A nanobody against a Sphingomonas DUF3175 protein

The starting design was a 117-residue nanobody modelled against the helices and adjoining loops of a DUF3175 domain-containing protein from Sphingomonas. All structures and changes in binding described here were computed, and none was measured. Numbering runs sequentially along each chain and follows no antibody scheme.

Target sequence: MAAAHKWSLDVTEHSDALDLEKDVFTRDDPRAIALSLKRSAEHSHRRKGTPFQSAMSMLTFYINRAGEDLPAKQKKVLEKAKEELRAAFGR

Starting design: QVQLQESGGGLVQPGGSLRLSCAASGFTLSDFLLRWYRQAPGEEREFVAFIFNGNYNTNYADSVKGRFTISRDNGKNTLYLQMNSLKPEDTAVYFCVADNMGGFESWGQGTQVTVSS

The predicted pose of the binder on its target:
Amino acid sequence: MAAAHKWSLDVTEHSDALDLEKDVFTRDDPRAIALSLKRSAEHSHRRKGTPFQSAMSMLTFYINRAGEDLPAKQKKVLEKAKEELRAAFGR
Amino acid sequence: QVQLQESGGGLVQPGGSLRLSCAASGFTLSDFLLRWYRQAPGEEREFVAFIFNGNYNTNYADSVKGRFTISRDNGKNTLYLQMNSLKPEDTAVYFCVADNMGGFESWGQGTQVTVSS
């Protein structure tokens, strides 16, 4: 696949400064997940979009790529976290 | 160019341990979703474990939970799978996979693990 070039120039390769909190995606509470992602995104100065866009993109990526390998219950929690993320950013 | 090379496979007795390594070149592992998959002859590939954005966001297939540990070492740019209490059912070719938000995906060549008397 040749799609990798989009991000390889940049900060995401060195995004140790954009650290997610411990166990963020395994939490049971969708709101807790969303607030954690919001904090991580707002702390970052290396994101390409708004904090909301970056947080939502990361959550969506995780659901789409890692979610293949998660129990259905946890996948539902993560889908609800999208709604909570929108609320946390006033959307 | 992203490249992944697995190593550390081999023959081990039931109950034994083995540590697989997956060395990355051409990129740093830090923002990648990193996974181990395995495939036994005649079977579909099976998820084993993943790690995302550091050593604190991990997940395991039920069949390996409590026996296998996924981790990474930033200084060596290497993903690991520590496999303890190995069973004949763990016999397979093990693949590492790196995947990112830009749609990039890379697979290693695989390393054979054989658990037999």

The binder's L33, F50, F52 and M101 covered a largely hydrophobic patch that included the target's L20, F25, M58, F61, Y62 and A66. Beside it, the binder's D99 and E105 formed salt bridges with target R65, and binder R35 paired with target E68 and D69. In CDR2, N53 and N57 hydrogen-bonded to the target backbone between L20 and V24.

The first step made the replacements F50->Q + Y56->W + N100->M, and this binder was predicted to bind far more weakly than the starting design. The binder's F50 had rested against target Y62, A66, D69 and L70, its Y56 against K22 and its N100 against W7. The variant could not be placed with confidence, so its new contacts are unknown. Putting a polar amide in place of a well-surrounded ring is a plausible cause, though no replacement was tested separately.

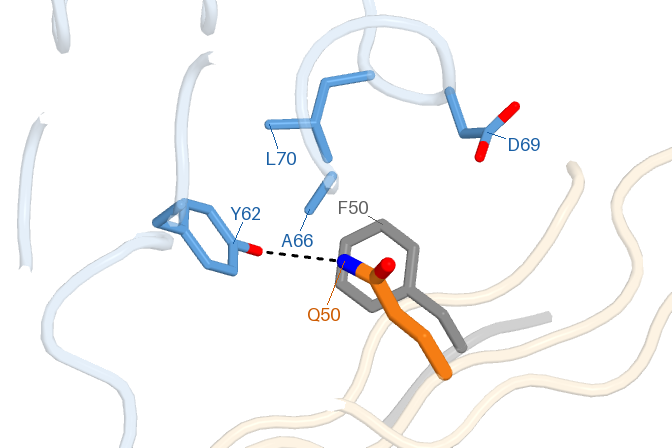
F50->Q beside target Y62, A66, D69 and L70, with the old side chain in gray, the new one in orange and target residues in blue. These views use one predicted model apiece and draw its polar contacts as dashes; a bond that most other predictions lack is treated as absent in the text.

Per the model, S30->R + N100->G + E105->R probably raised affinity, and all three were carried forward. Binder S30 had made no steady contact, whereas R30 formed a salt bridge with target D19, although it also lay against the like-charged R46. Position 100 left target W7 and only grazed F61. Position 105 exchanged its salt bridge with target R65 for a like-charge approach, which would normally be a cost. The pose also shifted, so the gain could not be assigned to any one replacement.

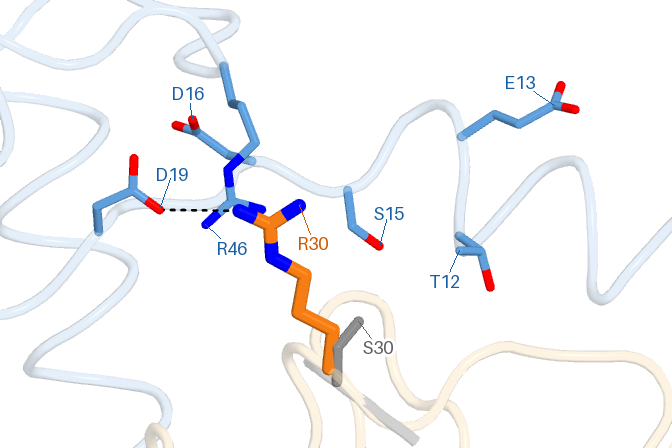
S30->R near target D16, D19 and R46.

After G100->T, predicted binding moved downward relative to the best design so far. Where glycine had brushed target F61, threonine lay against target W7 and hydrogen-bonded to D10, and the binder's V2, F27 and F32 also picked up contacts near the target's N-terminus. These added contacts do not explain the loss. One inference is that CDR3 benefits from the backbone freedom of glycine here.

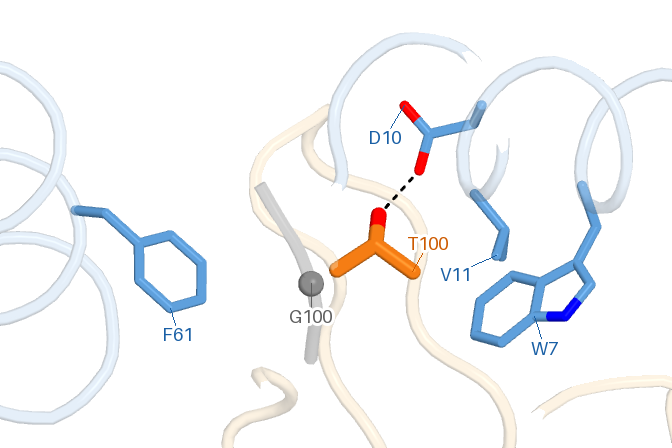
G100->T among target W7, D10, V11 and F61.

Once F32->M was in the sequence, computed affinity was higher, and the replacement was kept. The binder's F32 had touched target W7 in the starting design, but by now neither it nor the methionine had a steady partner. The contacts therefore give no reason for the gain, though a flexible side chain may have let CDR1 settle differently.

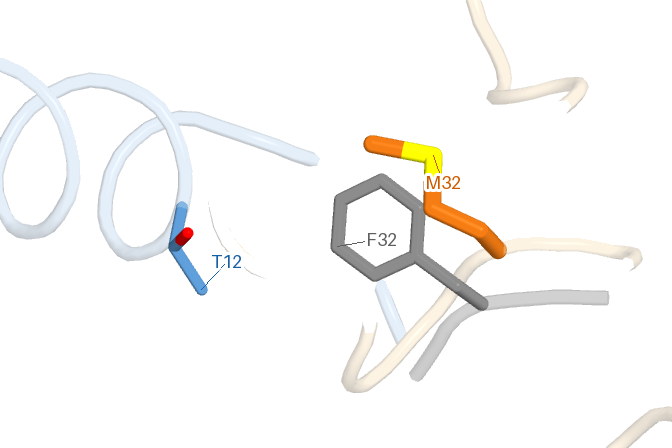
F32->M near target T12.

The binder carrying G26->Q + G100->V was predicted to underperform the best design so far. Position 26 went from skimming target S8 to lying against W7, while V100 made only faint contact with target V11, F61 and R65. The pose shifted, and the binder's R30 and D31 lost their salt bridges to target D19 and R46. Like threonine, valine put a beta-branched residue at position 100, which fits a preference for glycine, although Q26 may have contributed.

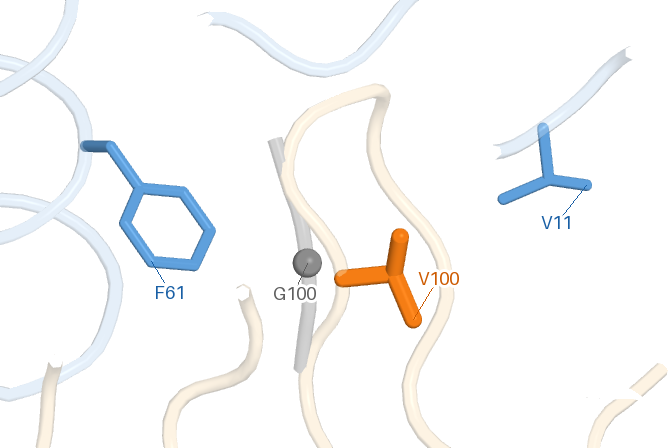
G100->V near target V11 and F61.

In the next step, Y56->S + T58->I probably strengthened binding, according to the model, and the pair joined the best design so far. Binder Y56 had leaned on target K22. The smaller serine touched both K22 and D23 and hydrogen-bonded to the D23 backbone, while binder I58 gained only a glancing contact with target T26. Between them, binder N57 added hydrogen bonds to target D23 and the F25 backbone, although binder N53 lost one to the E21 backbone. Removing the ring may have let CDR2 fit this loop more closely, but the two replacements were not separated.

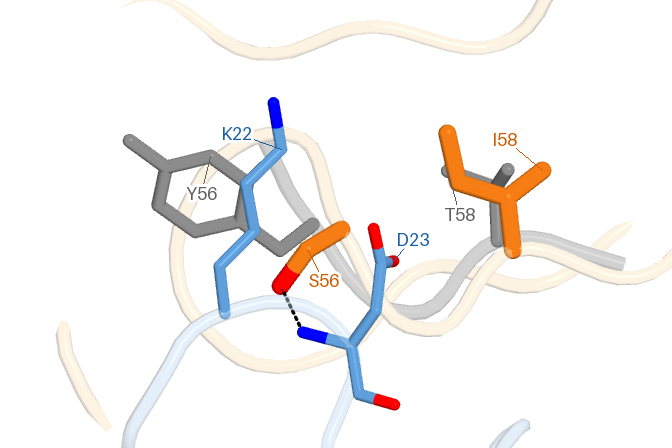
Y56->S + T58->I with target K22 and D23.

With R35->G + R105->Y, modelled binding fell steeply. Binder R35 had formed a salt bridge with target D69 and a hydrogen bond to the R65 backbone, and glycine supplied neither. Tyrosine at 105 removed the like-charge approach to target R65 but made only marginal contact with K6, W7 and R65. Binder N53 also lost its hydrogen bond to the target L20 backbone. The missing R35 side chain seems the likelier cause.

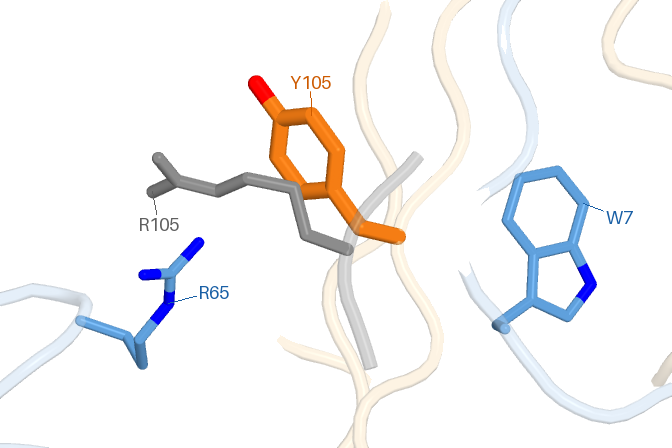
R105->Y near target W7 and R65.

Affinity was expected to be lower once N55->G was in place. Neither residue at this binder position had a steady contact, but the neighbouring S56 no longer rested against target D23. The asparagine may help shape the CDR2 turn, an indirect role that the contacts only hint at.

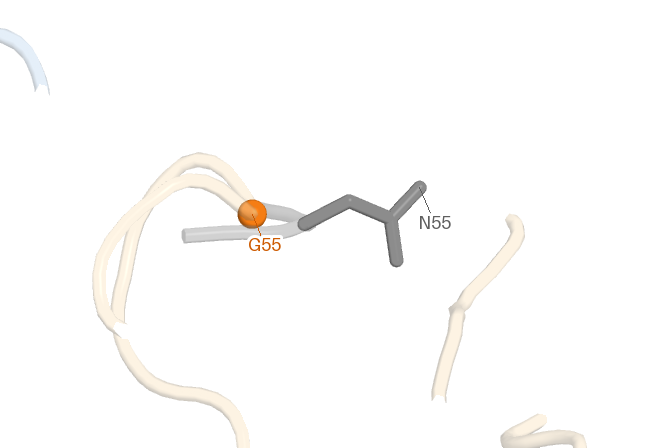
N55->G, with no target residue close enough to be drawn.

A binder with R30->N + R35->L + N57->L fell short of the best design so far in predicted binding. N30 gave up the salt bridge to target D19, and L35 scarcely reached target R65 and D69, which arginine had engaged through polar bonds. L57 still lay against target D23 and F25 but lost the hydrogen bonds that asparagine had made along that stretch. Leucine can fill space but cannot satisfy a carboxylate or a backbone group, which may account for the decline.

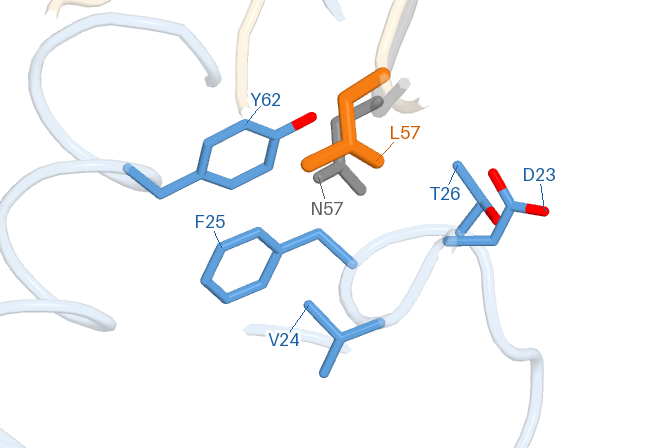
N57->L beside target D23, V24, F25, T26 and Y62.

The model suggested that L29->I left affinity about the same, and it was not adopted. Neither leucine nor its isomer made steady contact with the target from this CDR1 position, so the interface had little to gain or lose.

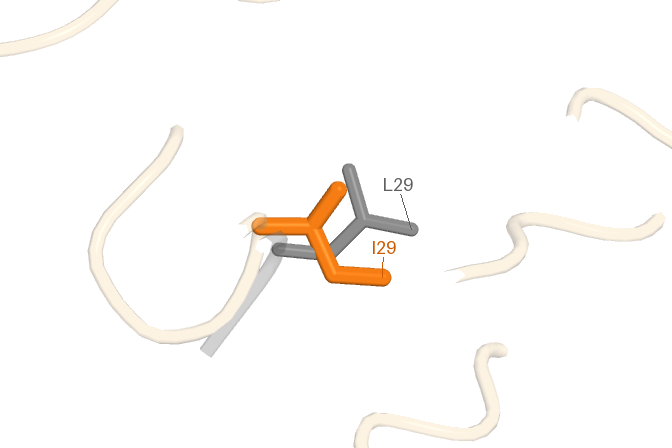
L29->I, which has no target residue near enough to show.

Predicted binding moved sharply downward after L33->V + D99->S. Binder L33 had spanned target F61, R65 and A66, and the shorter valine no longer reached A66. S99 still touched target R65 but lost the aspartate's salt bridge to it and its contact with F61. Binder G100 gained a backbone hydrogen bond to R65, while the binder's R30 and D31 lost their salt bridges. Both replacements thinned the contact around target F61 and R65, and either could have been responsible.

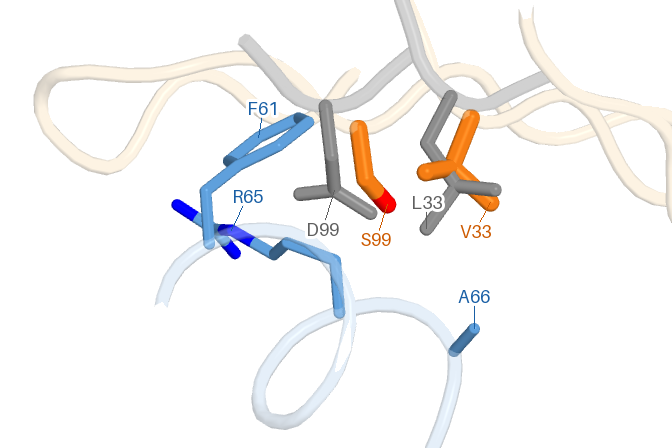
L33->V + D99->S against target F61, R65 and A66.

With G26->D + N57->R + F104->D in the sequence, computed affinity was much lower. Binder positions 26 and 104 had no steady contact before or after. R57 abandoned the asparagine's hydrogen bonds along target D23 to F25 and lay against T26 and Y62 instead. The binder's F52 and N53 also lost their hold on target L20, and its S56 left K22. A long side chain at 57 probably disturbed the seating of CDR2, though the new aspartates could have acted indirectly.

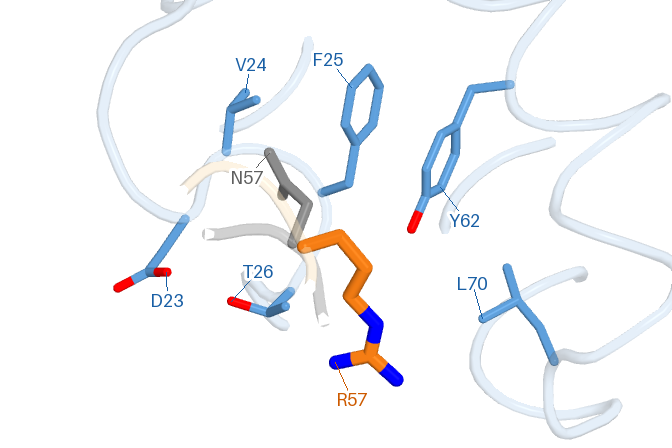
N57->R among target D23, V24, F25, T26, Y62 and L70.

The binder carrying G102->S was predicted to roughly match the best design so far, which kept its glycine. This CDR3 position had no steady target contact with either residue, and it appeared to have room for a small side chain.

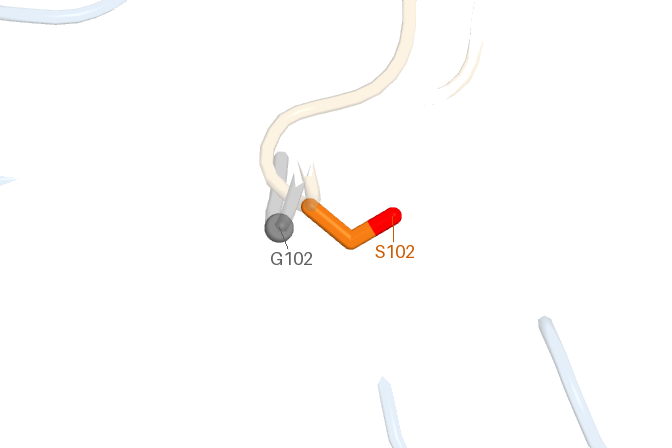
G102->S, with no target residue within drawing range.

Per the model, L33->E + R105->E probably weakened binding greatly. No reliable pose emerged for the variant. Binder L33 had been nestled against target F61, R65 and A66, where a partly buried carboxylate would be costly despite the nearby arginine. Binder R105 had been close to target R65, and glutamate there had formed a salt bridge in the starting design. That makes E33 the stronger suspect, without proving it.

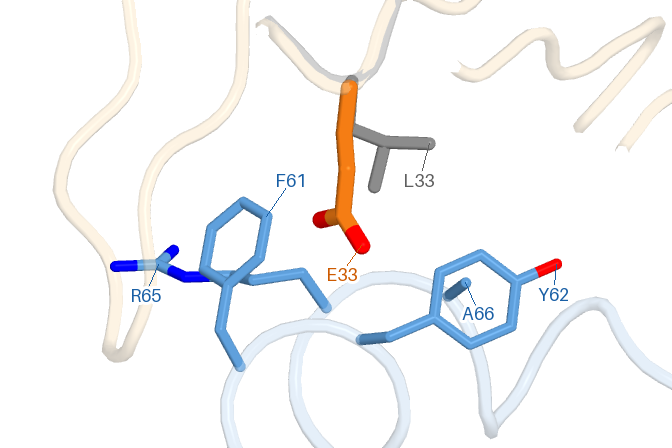
L33->E, laid onto the earlier design's pose, with target F61, Y62, R65 and A66.

Following S56->N, modelled binding went down. Serine had touched target K22 and D23 and bonded to the D23 backbone. Asparagine kept the K22 contact and a backbone link to D23, and added a hydrogen bond to the L20 backbone, but binder N57 lost its own backbone bond to D23. Together with the earlier tyrosine and tryptophan variants, this suggests that a small residue suits position 56 best.

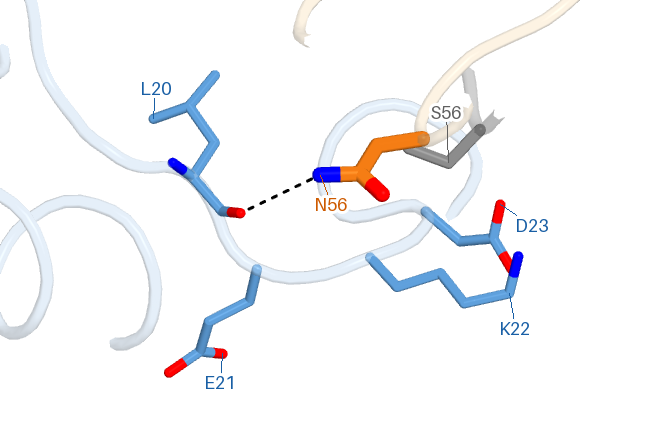
S56->N along target L20, E21, K22 and D23.

Once L33->V + F52->M + M101->Q were introduced, expected affinity was far lower. Binder V33 retained only target F61. M52 reached the same target residues as the phenylalanine (L20, F25, M58, F61 and Y62), but without a flat ring to fill the space. Q101 hydrogen-bonded to target S57 and touched S15 and F61, but lost the methionine's contacts with D16 and M58. Each replacement reduced hydrophobic bulk around target F61, which is the likely shared cause.

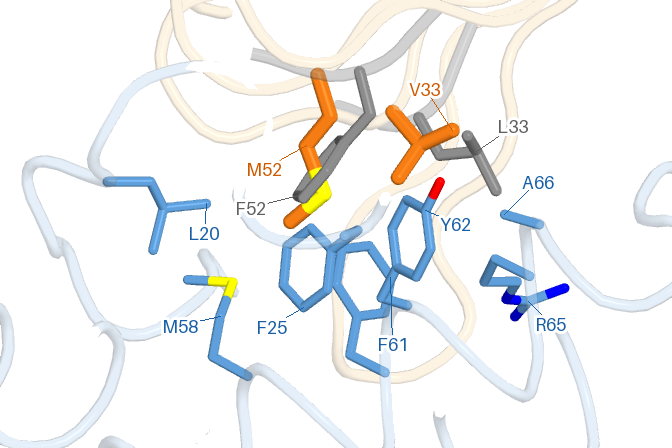
F52->M + L33->V facing target L20, F25, M58, F61, Y62, R65 and A66.

With R30->N alone, the binder was predicted to bind about as well as the best design so far, and arginine was retained. Asparagine had no steady contact, losing both the salt bridge to target D19 and the like-charge approach to R46. The attraction and repulsion may have roughly cancelled. This suggests that the earlier loss with R30->N + R35->L + N57->L came mainly from the leucines.

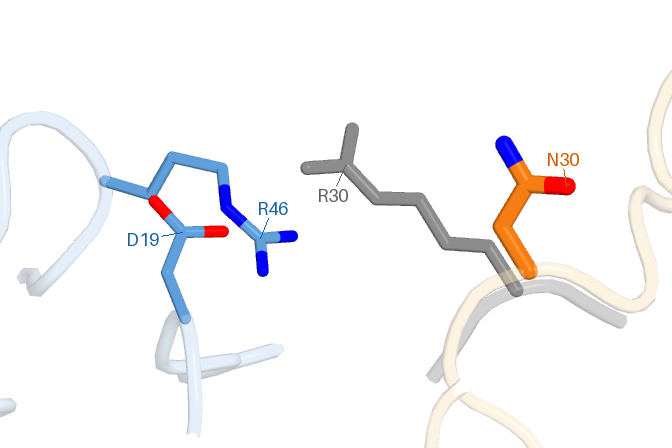
R30->N near target D19 and R46.

The best design overall carried S30->R + F32->M + Y56->S + T58->I + N100->G + E105->R. It was predicted to bind far better than the starting design, and its modelled interface was moderately confident.

Final design: QVQLQESGGGLVQPGGSLRLSCAASGFTLRDMLLRWYRQAPGEEREFVAFIFNGNSNINYADSVKGRFTISRDNGKNTLYLQMNSLKPEDTAVYFCVADGMGGFRSWGQGTQVTVSS

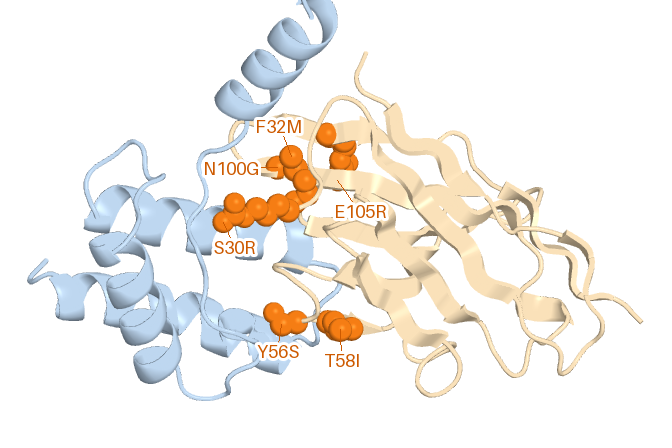
The whole final complex, with the target in pale blue, the binder in pale orange and side chains that differ from the start as orange spheres.

For this target, the predictions favor a hydrophobic centre with polar anchors around it. The centre used aromatic rings at binder positions 50 and 52, leucine at 33 and methionine at 101 to cover target L20, F25, M58, F61, Y62 and A66. The anchors were binder R35 opposite target D69, D99 opposite R65 and D31 opposite R46. The target backbone from L20 to F25 was best served by compact hydrogen-bonding side chains, namely binder N53, S56 and N57. Much of this rests on replacements made in groups, so individual contributions remain uncertain.

Single replacements favored methionine over phenylalanine at binder position 32, asparagine over glycine at 55, serine over asparagine at 56 and glycine over threonine at 100. Positions 29, 30 and 102 tolerated the changes tried. The predictions argue against shrinking the hydrophobic centre or making it polar, removing the charges at 35 and 99, and putting leucine or arginine at 57. Added contact with target W7 never came with better predicted binding.